# Shaping a nanobody against a phage repressor

An arginine stands out at this binding site, carrying a positive charge on a loop beside an aspartate and a stretch of largely hydrophobic surface. It belongs to the target, a phage repressor from Aurantimonas sp. 22II-16-19i, shown here as what may be a single domain. The binder is a nanobody of 118 residues.

Target sequence: MDVQASAGSGRIAHSETVDAFVAFQEAFLRSIGVNPAFGTILPVSGDSMYPTLSDQDQVLIDTSIDHVVDNALYAVVYSDLVLVKRVQLMRDGSIILSSDNKSAGYVDERVEPHELPSLHIVGRVKAHLRYM

Starting nanobody: QVQLQESGGGLVQAGGSLRLSCAASGTLSSLDWVGWYRQAPGKERELVAGIYSSGSTYYADSVKSRFTISRDNAKNTVYLQMNSLKPEDTAVYYCAALRFTLTFELYWGQGTQVTVSS

Here is the predicted structure of the unmutated complex.
Amino acid sequence: MDVQASAGSGRIAHSETVDAFVAFQEAFLRSIGVNPAFGTILPVSGDSMYPTLSDQDQVLIDTSIDHVVDNALYAVVYSDLVLVKRVQLMRDGSIILSSDNKSAGYVDERVEPHELPSLHIVGRVKAHLRYM
Amino acid sequence: QVQLQESGGGLVQAGGSLRLSCAASGTLSSLDWVGWYRQAPGKERELVAGIYSSGSTYYADSVKSRFTISRDNAKNTVYLQMNSLKPEDTAVYYCAALRFTLTFELYWGQGTQVTVSS
């Protein structure tokens, strides 16, 4: 059995606790439409997606996407940075990477079709967790 | 791999019509967005029309109402009907296609010449 993506940074040896934890995570992932083999967790840094995401949130990423959903939230690699952005598909083939935090002066990034090969999608954000 | 092949270019008198075709070959399947670009000598390549697999379209202001883009998804072929052609439409026309996966795959055709005589 492979280590669950939500465990993040370590391997869990065989135990009954591991078995129950795996079953719970799989049921949850399937309930939100994520094949457990393609789920992973990334930390959020910064406030560009506030109020949708806050600094120190953990996001669950589905890496198995086979198409881009307009106006959905993605983890992307652009200009050598890993970012969480809302991805908007424009009729002229360009893509807007937008920040949900409109009050903080974040600027939308327009990616023209000829620049798109330098943009990579890590996966679609399906859920977030916030510690109290 | 996707290869794009344009056809339908040629010489035509002003006011005439041409239909360009862009056929995709290679590995399959549907292309998410296809655009027609053109480049006249000494000018930047410009997008003139685009279409998503959903049917949503884009037209540059310079070609609105004269050009119509359409898509046959079963054949992975996109057409550009060019009516009321003008000398300023003279250019090499290129088909470009995007496939939206985890990496944005961009494919270009080799171009077809359109020449509109006055």

All structures and effects on binding described here are a computational model's estimates, and none has been measured. Residues are numbered sequentially along each chain, not by an antibody scheme.

Initially, the binder's Trp33 in CDR1, Leu47 in the framework, and Tyr52, Ser56 and Tyr58 in CDR2 gather around the target's Arg91 and Asp92. CDR3 covers a neighboring patch that includes target Val68, Ile95, Leu116 and Ile121. Each step makes one mutation in the binder, starting from the best design so far.

## Step 1. Leu98→Phe

The Leu98→Phe variant's predicted affinity is seemingly far lower than that of the starting design. Leu98, in CDR3, rests against target Gly93 and Leu116. With phenylalanine, no reliable binding pose emerges, so the new contacts cannot be read. The rigid ring may be too bulky for this space. Leucine stays.

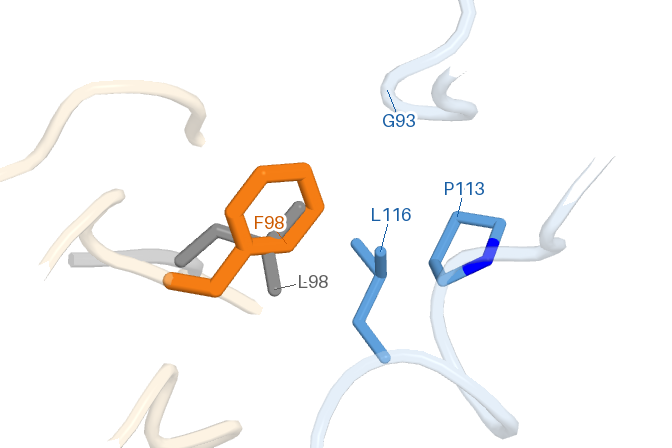
Leu98→Phe overlaid on the earlier pose near target Gly93, Pro113 and Leu116, with the old side chain gray, the new one orange and target residues blue. Here and below, any dashes link polar atoms that lie close in one sampled model; the text follows the consensus of the predictions, so the two can differ.

## Step 2. Leu106→Phe

Checked in silico, Leu106→Phe looks like an upgrade. This CDR3 leucine only grazes Pro113, His114 and Pro117 on a target helix, whereas phenylalanine packs against them. Aromatic faces pair well with proline and histidine rings, which probably explains the gain. Binder Trp33 also reaches target Pro113, while binder Thr103 leaves target His120. Phe106 is carried forward.

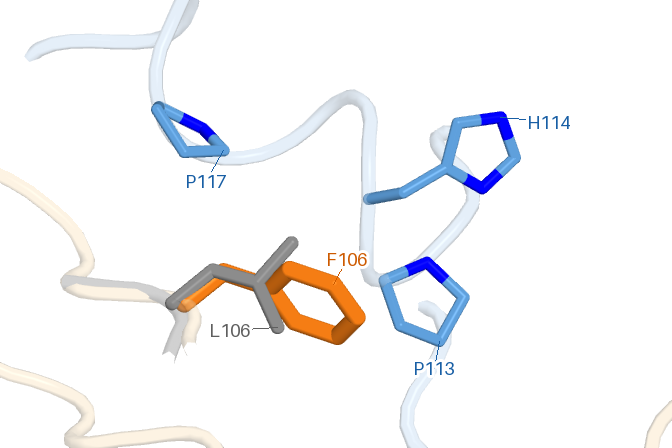
Leu106→Phe beside target Pro113, His114 and Pro117.

## Step 3. Phe104→Val

The predicted effect of Phe104→Val on binding is strongly detrimental. From CDR3, Phe104 nestles among the target's Val68, Ile95, Leu116, Leu119 and Ile121, and without it the model cannot place the binder with confidence. Valine is hydrophobic too, but presumably too short to fill this hollow. Phenylalanine stays.

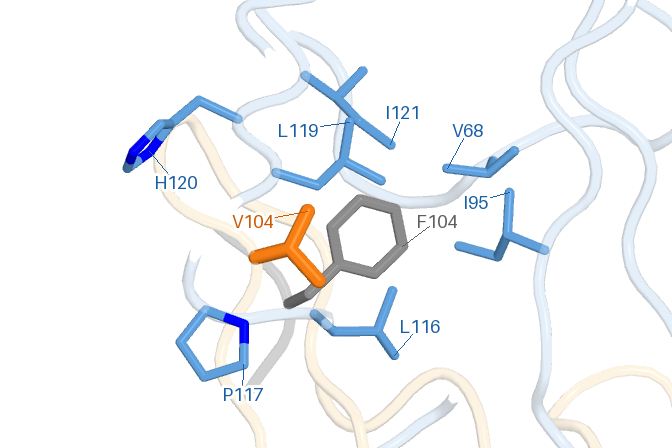
Phe104→Val among target Val68, Ile95, Leu116, Leu119 and Ile121.

## Step 4. Asp32→Met

The Asp32→Met variant appears to have higher predicted affinity than the best design so far. Asp32, in CDR1, touches and hydrogen-bonds to target His67; methionine instead lies against target Leu89. A flexible nonpolar chain plausibly suits this spot better than a charge that is costly to strip of water.

CDR3 contacts shift as well and may contribute. Binder Phe100 trades target Leu89 for Asp66, His67 and Ile121, while binder Leu98 and Leu102 lose their packing with target Pro113 and Ile65, respectively. Met32 is carried forward.

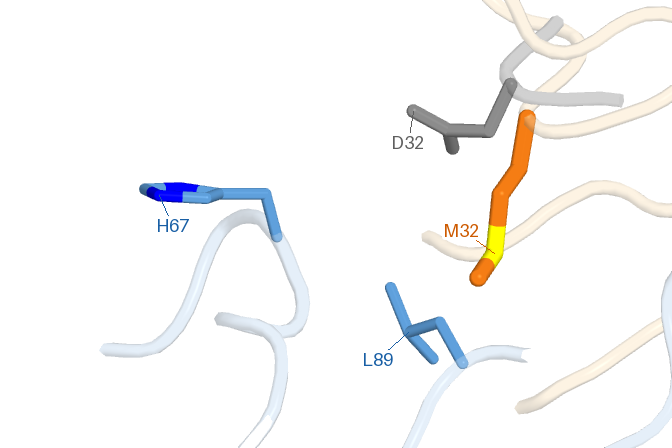
Asp32→Met with target His67 and Leu89.

## Step 5. Tyr52→Leu

In silico, Tyr52→Leu looks like a wash. The CDR2 tyrosine contacts target Met90 and Arg91 and hydrogen-bonds to the Met90 backbone. Leucine keeps only the Arg91 contact, and binder Ser56 also settles against that arginine. The hydrogen bond therefore seems dispensable. With no clear gain, tyrosine stays.

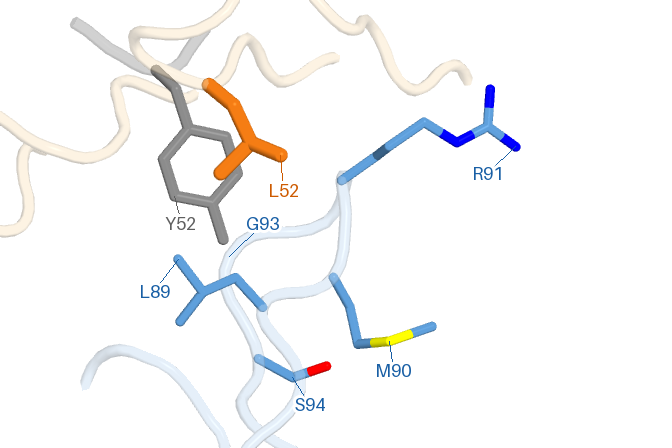
Tyr52→Leu near target Leu89, Met90 and Arg91.

## Step 6. Glu105→Lys

Glu105→Lys has a severely detrimental effect on predicted binding. The CDR3 glutamate merely brushes target Pro117, yet the lysine variant has no dependable pose. The contacts do not explain this loss, although reversing the charge might disturb the loop's conformation. Glutamate is retained.

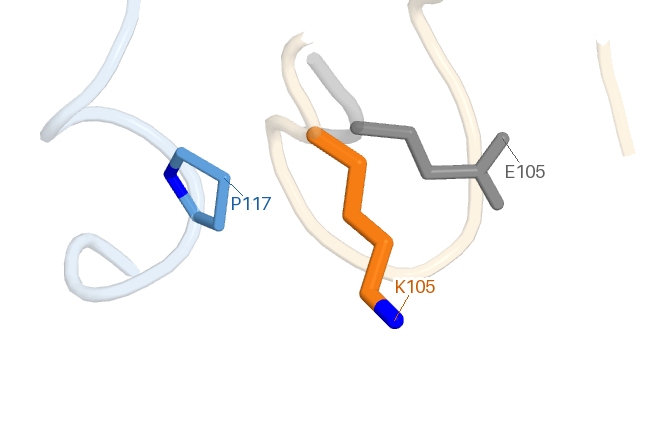
Glu105→Lys overlaid on the earlier pose beside target Pro117.

## Step 7. Tyr58→Asp

The Tyr58→Asp variant's computed affinity is apparently far below that of the best design so far. Tyr58, in CDR2, lies across target Arg91 and Asp92. Aspartate still touches the arginine but brings its negative charge close to Asp92. Repulsion and the loss of a broad ring probably both contribute: a charge that complements one target residue can conflict with its neighbor. Tyrosine stays.

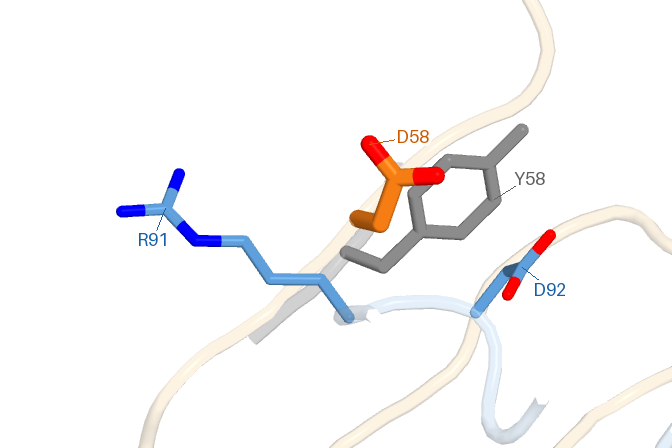
Tyr58→Asp facing target Arg91 and Asp92.

## Step 8. Phe104→Val

Checked in silico with Met32 now present, Phe104→Val looks like a major downgrade. As in step 3, the ring occupies the hollow formed by target Val68, Ile95, Leu116, Leu119 and Ile121, and valine yields no trustworthy pose. The added methionine evidently cannot compensate, and Phe104 remains.

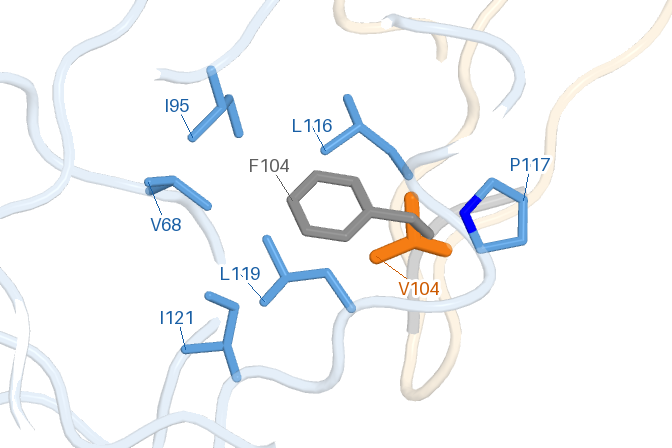
Phe104→Val overlaid on the earlier pose among target Val68, Ile95, Leu116, Leu119 and Ile121.

## Step 9. Phe106→Leu

The modelled effect of Phe106→Leu on binding is detrimental. Restoring leucine preserves packing with target His114 but gives up Pro113 and Pro117, and binder Trp33 also loses Pro113. Binder Leu102 regains contact with target Ile65 and a backbone hydrogen bond to Ile121, and binder Thr103 returns to target His120, but these do not appear to make up the difference. The reversal supports step 2, and Phe106 stays.

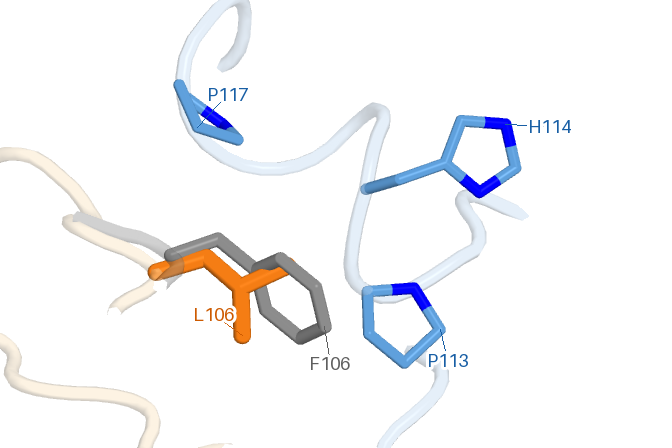
Phe106→Leu beside target Pro113, His114 and Pro117.

## Step 10. Leu102→Gly

The Leu102→Gly variant's predicted affinity seems higher than that of the best design so far. By now this CDR3 leucine only skims target Ile65 and His120. Glycine sits just as lightly against target Ile65, Asp66 and Ile121, and binder Phe104 loses its packing with target Leu119.

These contacts do not account for the improvement. Glycine can adopt backbone angles that other residues cannot, so it may let the loop turn with less strain. Gly102 is carried forward.

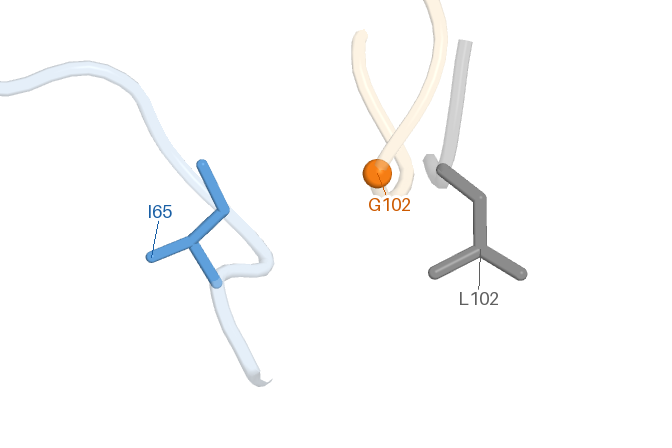
Leu102→Gly near target Ile65.

## Step 11. Tyr52→His

In the calculation, Tyr52→His looks like an even trade. Histidine preserves the hydrogen bond to the target's Met90 backbone and the contact with Arg91, but loses tyrosine's packing against Leu89 and Met90. Tyrosine, leucine and histidine all touch Arg91 and fare alike, suggesting a tolerant position. Tyrosine is kept.

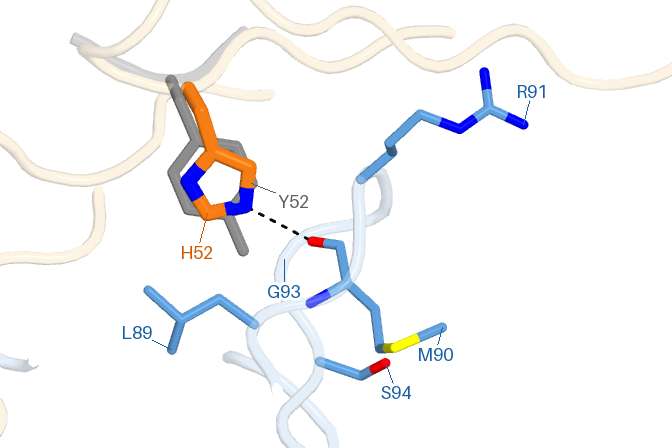
Tyr52→His near target Leu89, Met90 and Arg91.

## Step 12. Met32→Tyr

The predicted effect of Met32→Tyr on binding is unfavorable. Tyrosine gives up methionine's packing with target Leu89 and makes only glancing contact with Ile95 and Leu116. Binder Leu98 regains target Pro113, but binder Phe104 loses target Val68. A stiff ring probably adapts to this space less well than a pliable chain. Methionine stays.

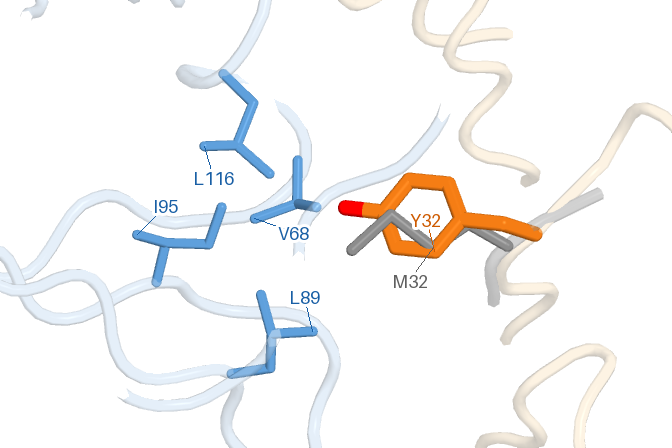
Met32→Tyr among target Val68, Leu89, Ile95 and Leu116.

## Step 13. Phe100→Trp

The Phe100→Trp variant's predicted affinity is seemingly about the same as that of the best design so far. Phe100, in CDR3, covers the target loop from Ile65 to Val68. Tryptophan exchanges Asp66 for Ile121 and adds a hydrogen bond to the Ile65 backbone, while binder Phe104 loses target Pro117. The gains and losses may cancel, and phenylalanine is retained.

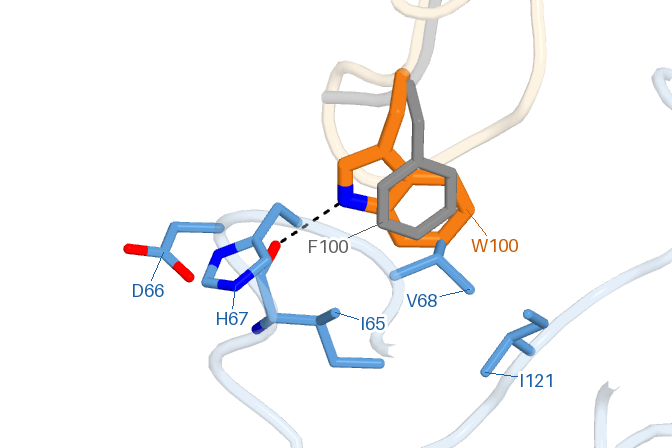
Phe100→Trp against target Ile65, Asp66, His67, Val68 and Ile121.

## Step 14. Trp33→His

Evaluated in silico, Trp33→His looks like a downgrade. The CDR1 tryptophan hydrogen-bonds to the target's Arg91 backbone and rests on Asp92, Gly93 and Pro113. Histidine adds a hydrogen bond to the Gly93 backbone but no longer reaches Pro113; binder Phe104 meanwhile recovers target Leu119. Tryptophan's broad surface appears to be worth more than the extra polar contact, and it stays.

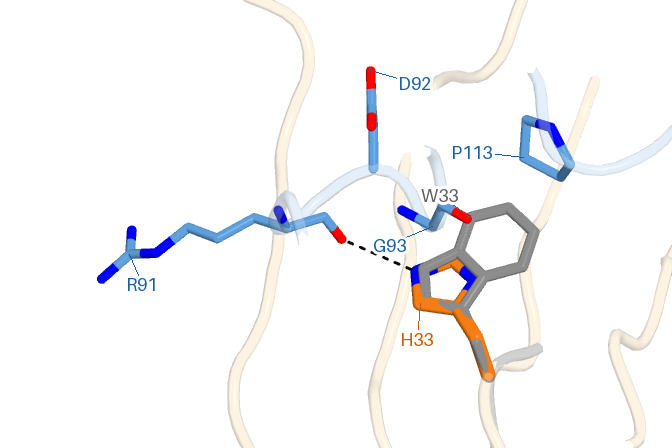
Trp33→His with target Arg91, Asp92, Gly93 and Pro113.

## Step 15. Ser56→Asp

The computed effect of Ser56→Asp on binding is neutral. This CDR2 serine hydrogen-bonds to target Arg91 in the starting design but now has only marginal contact with it. Although aspartate could in principle form a salt bridge there, it makes no persistent contact with the target. Serine stays.

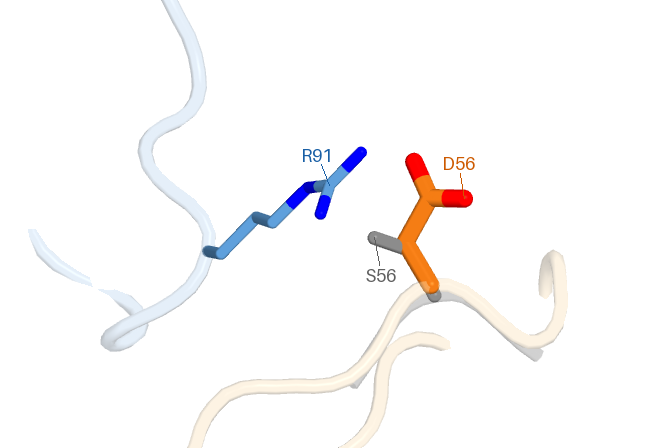
Ser56→Asp near target Arg91.

## Step 16. Ser56→Thr

The Ser56→Thr variant's predicted affinity appears level with that of the best design so far. Threonine, larger by a methyl group, packs against target Arg91, which serine only brushes. As with aspartate, the change matters little, suggesting that this position lies at the rim of the interface. Serine is retained.

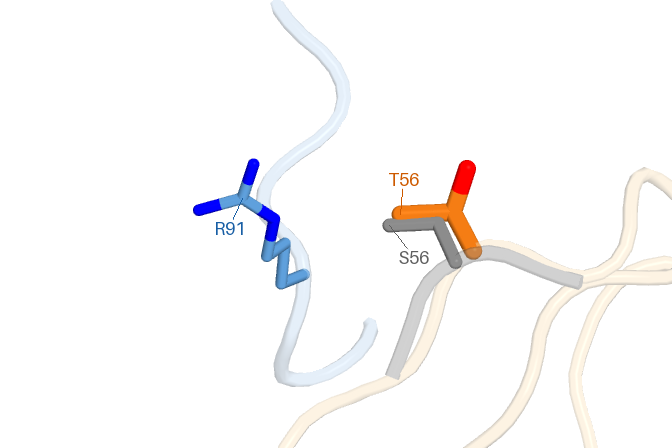
Ser56→Thr near target Arg91.

## The resulting design

The best design overall is that of step 10, combining Asp32→Met, Leu102→Gly and Leu106→Phe. It is predicted to bind far better than the starting nanobody, and its interface is modelled with confidence.

Final nanobody: QVQLQESGGGLVQAGGSLRLSCAASGTLSSLMWVGWYRQAPGKERELVAGIYSSGSTYYADSVKSRFTISRDNAKNTVYLQMNSLKPEDTAVYYCAALRFTGTFEFYWGQGTQVTVSS

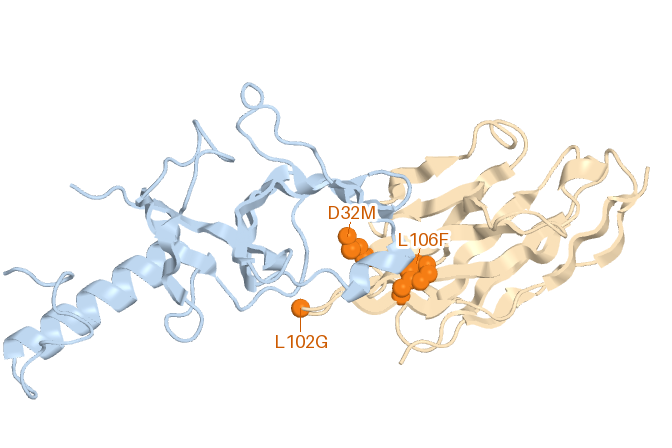
The final complex, with the target pale blue, the binder pale orange and the side chains that differ from the start as orange spheres.

## What this target wants from a binder

The predictions favor hydrophobic side chains matched to the shape of each patch. Binder Phe104 fills the hollow around target Val68, Ile95, Leu116 and Ile121, while Phe106 covers the helix bearing Pro113, His114 and Pro117. Binder Leu98 suits target Leu116, a flexible Met32 suits target Leu89, and either phenylalanine or tryptophan at binder position 100 covers the loop from Ile65 to Val68. Glycine is preferred to leucine at binder position 102, perhaps for the sake of loop shape.

Around the target's Arg91 and Asp92, the predictions favor the broad aromatic rings of binder Trp33 and Tyr58. Binder positions 52 and 56 tolerate the alternatives tried, and extra hydrogen bonds at positions 33 and 100 bring no net predicted gain.

The changes to avoid in the binder, according to the model, are smaller side chains at positions 33, 104 and 106, aromatic bulk at 32 and 98, lysine in place of Glu105, and a negative charge at 58, next to the target's Asp92.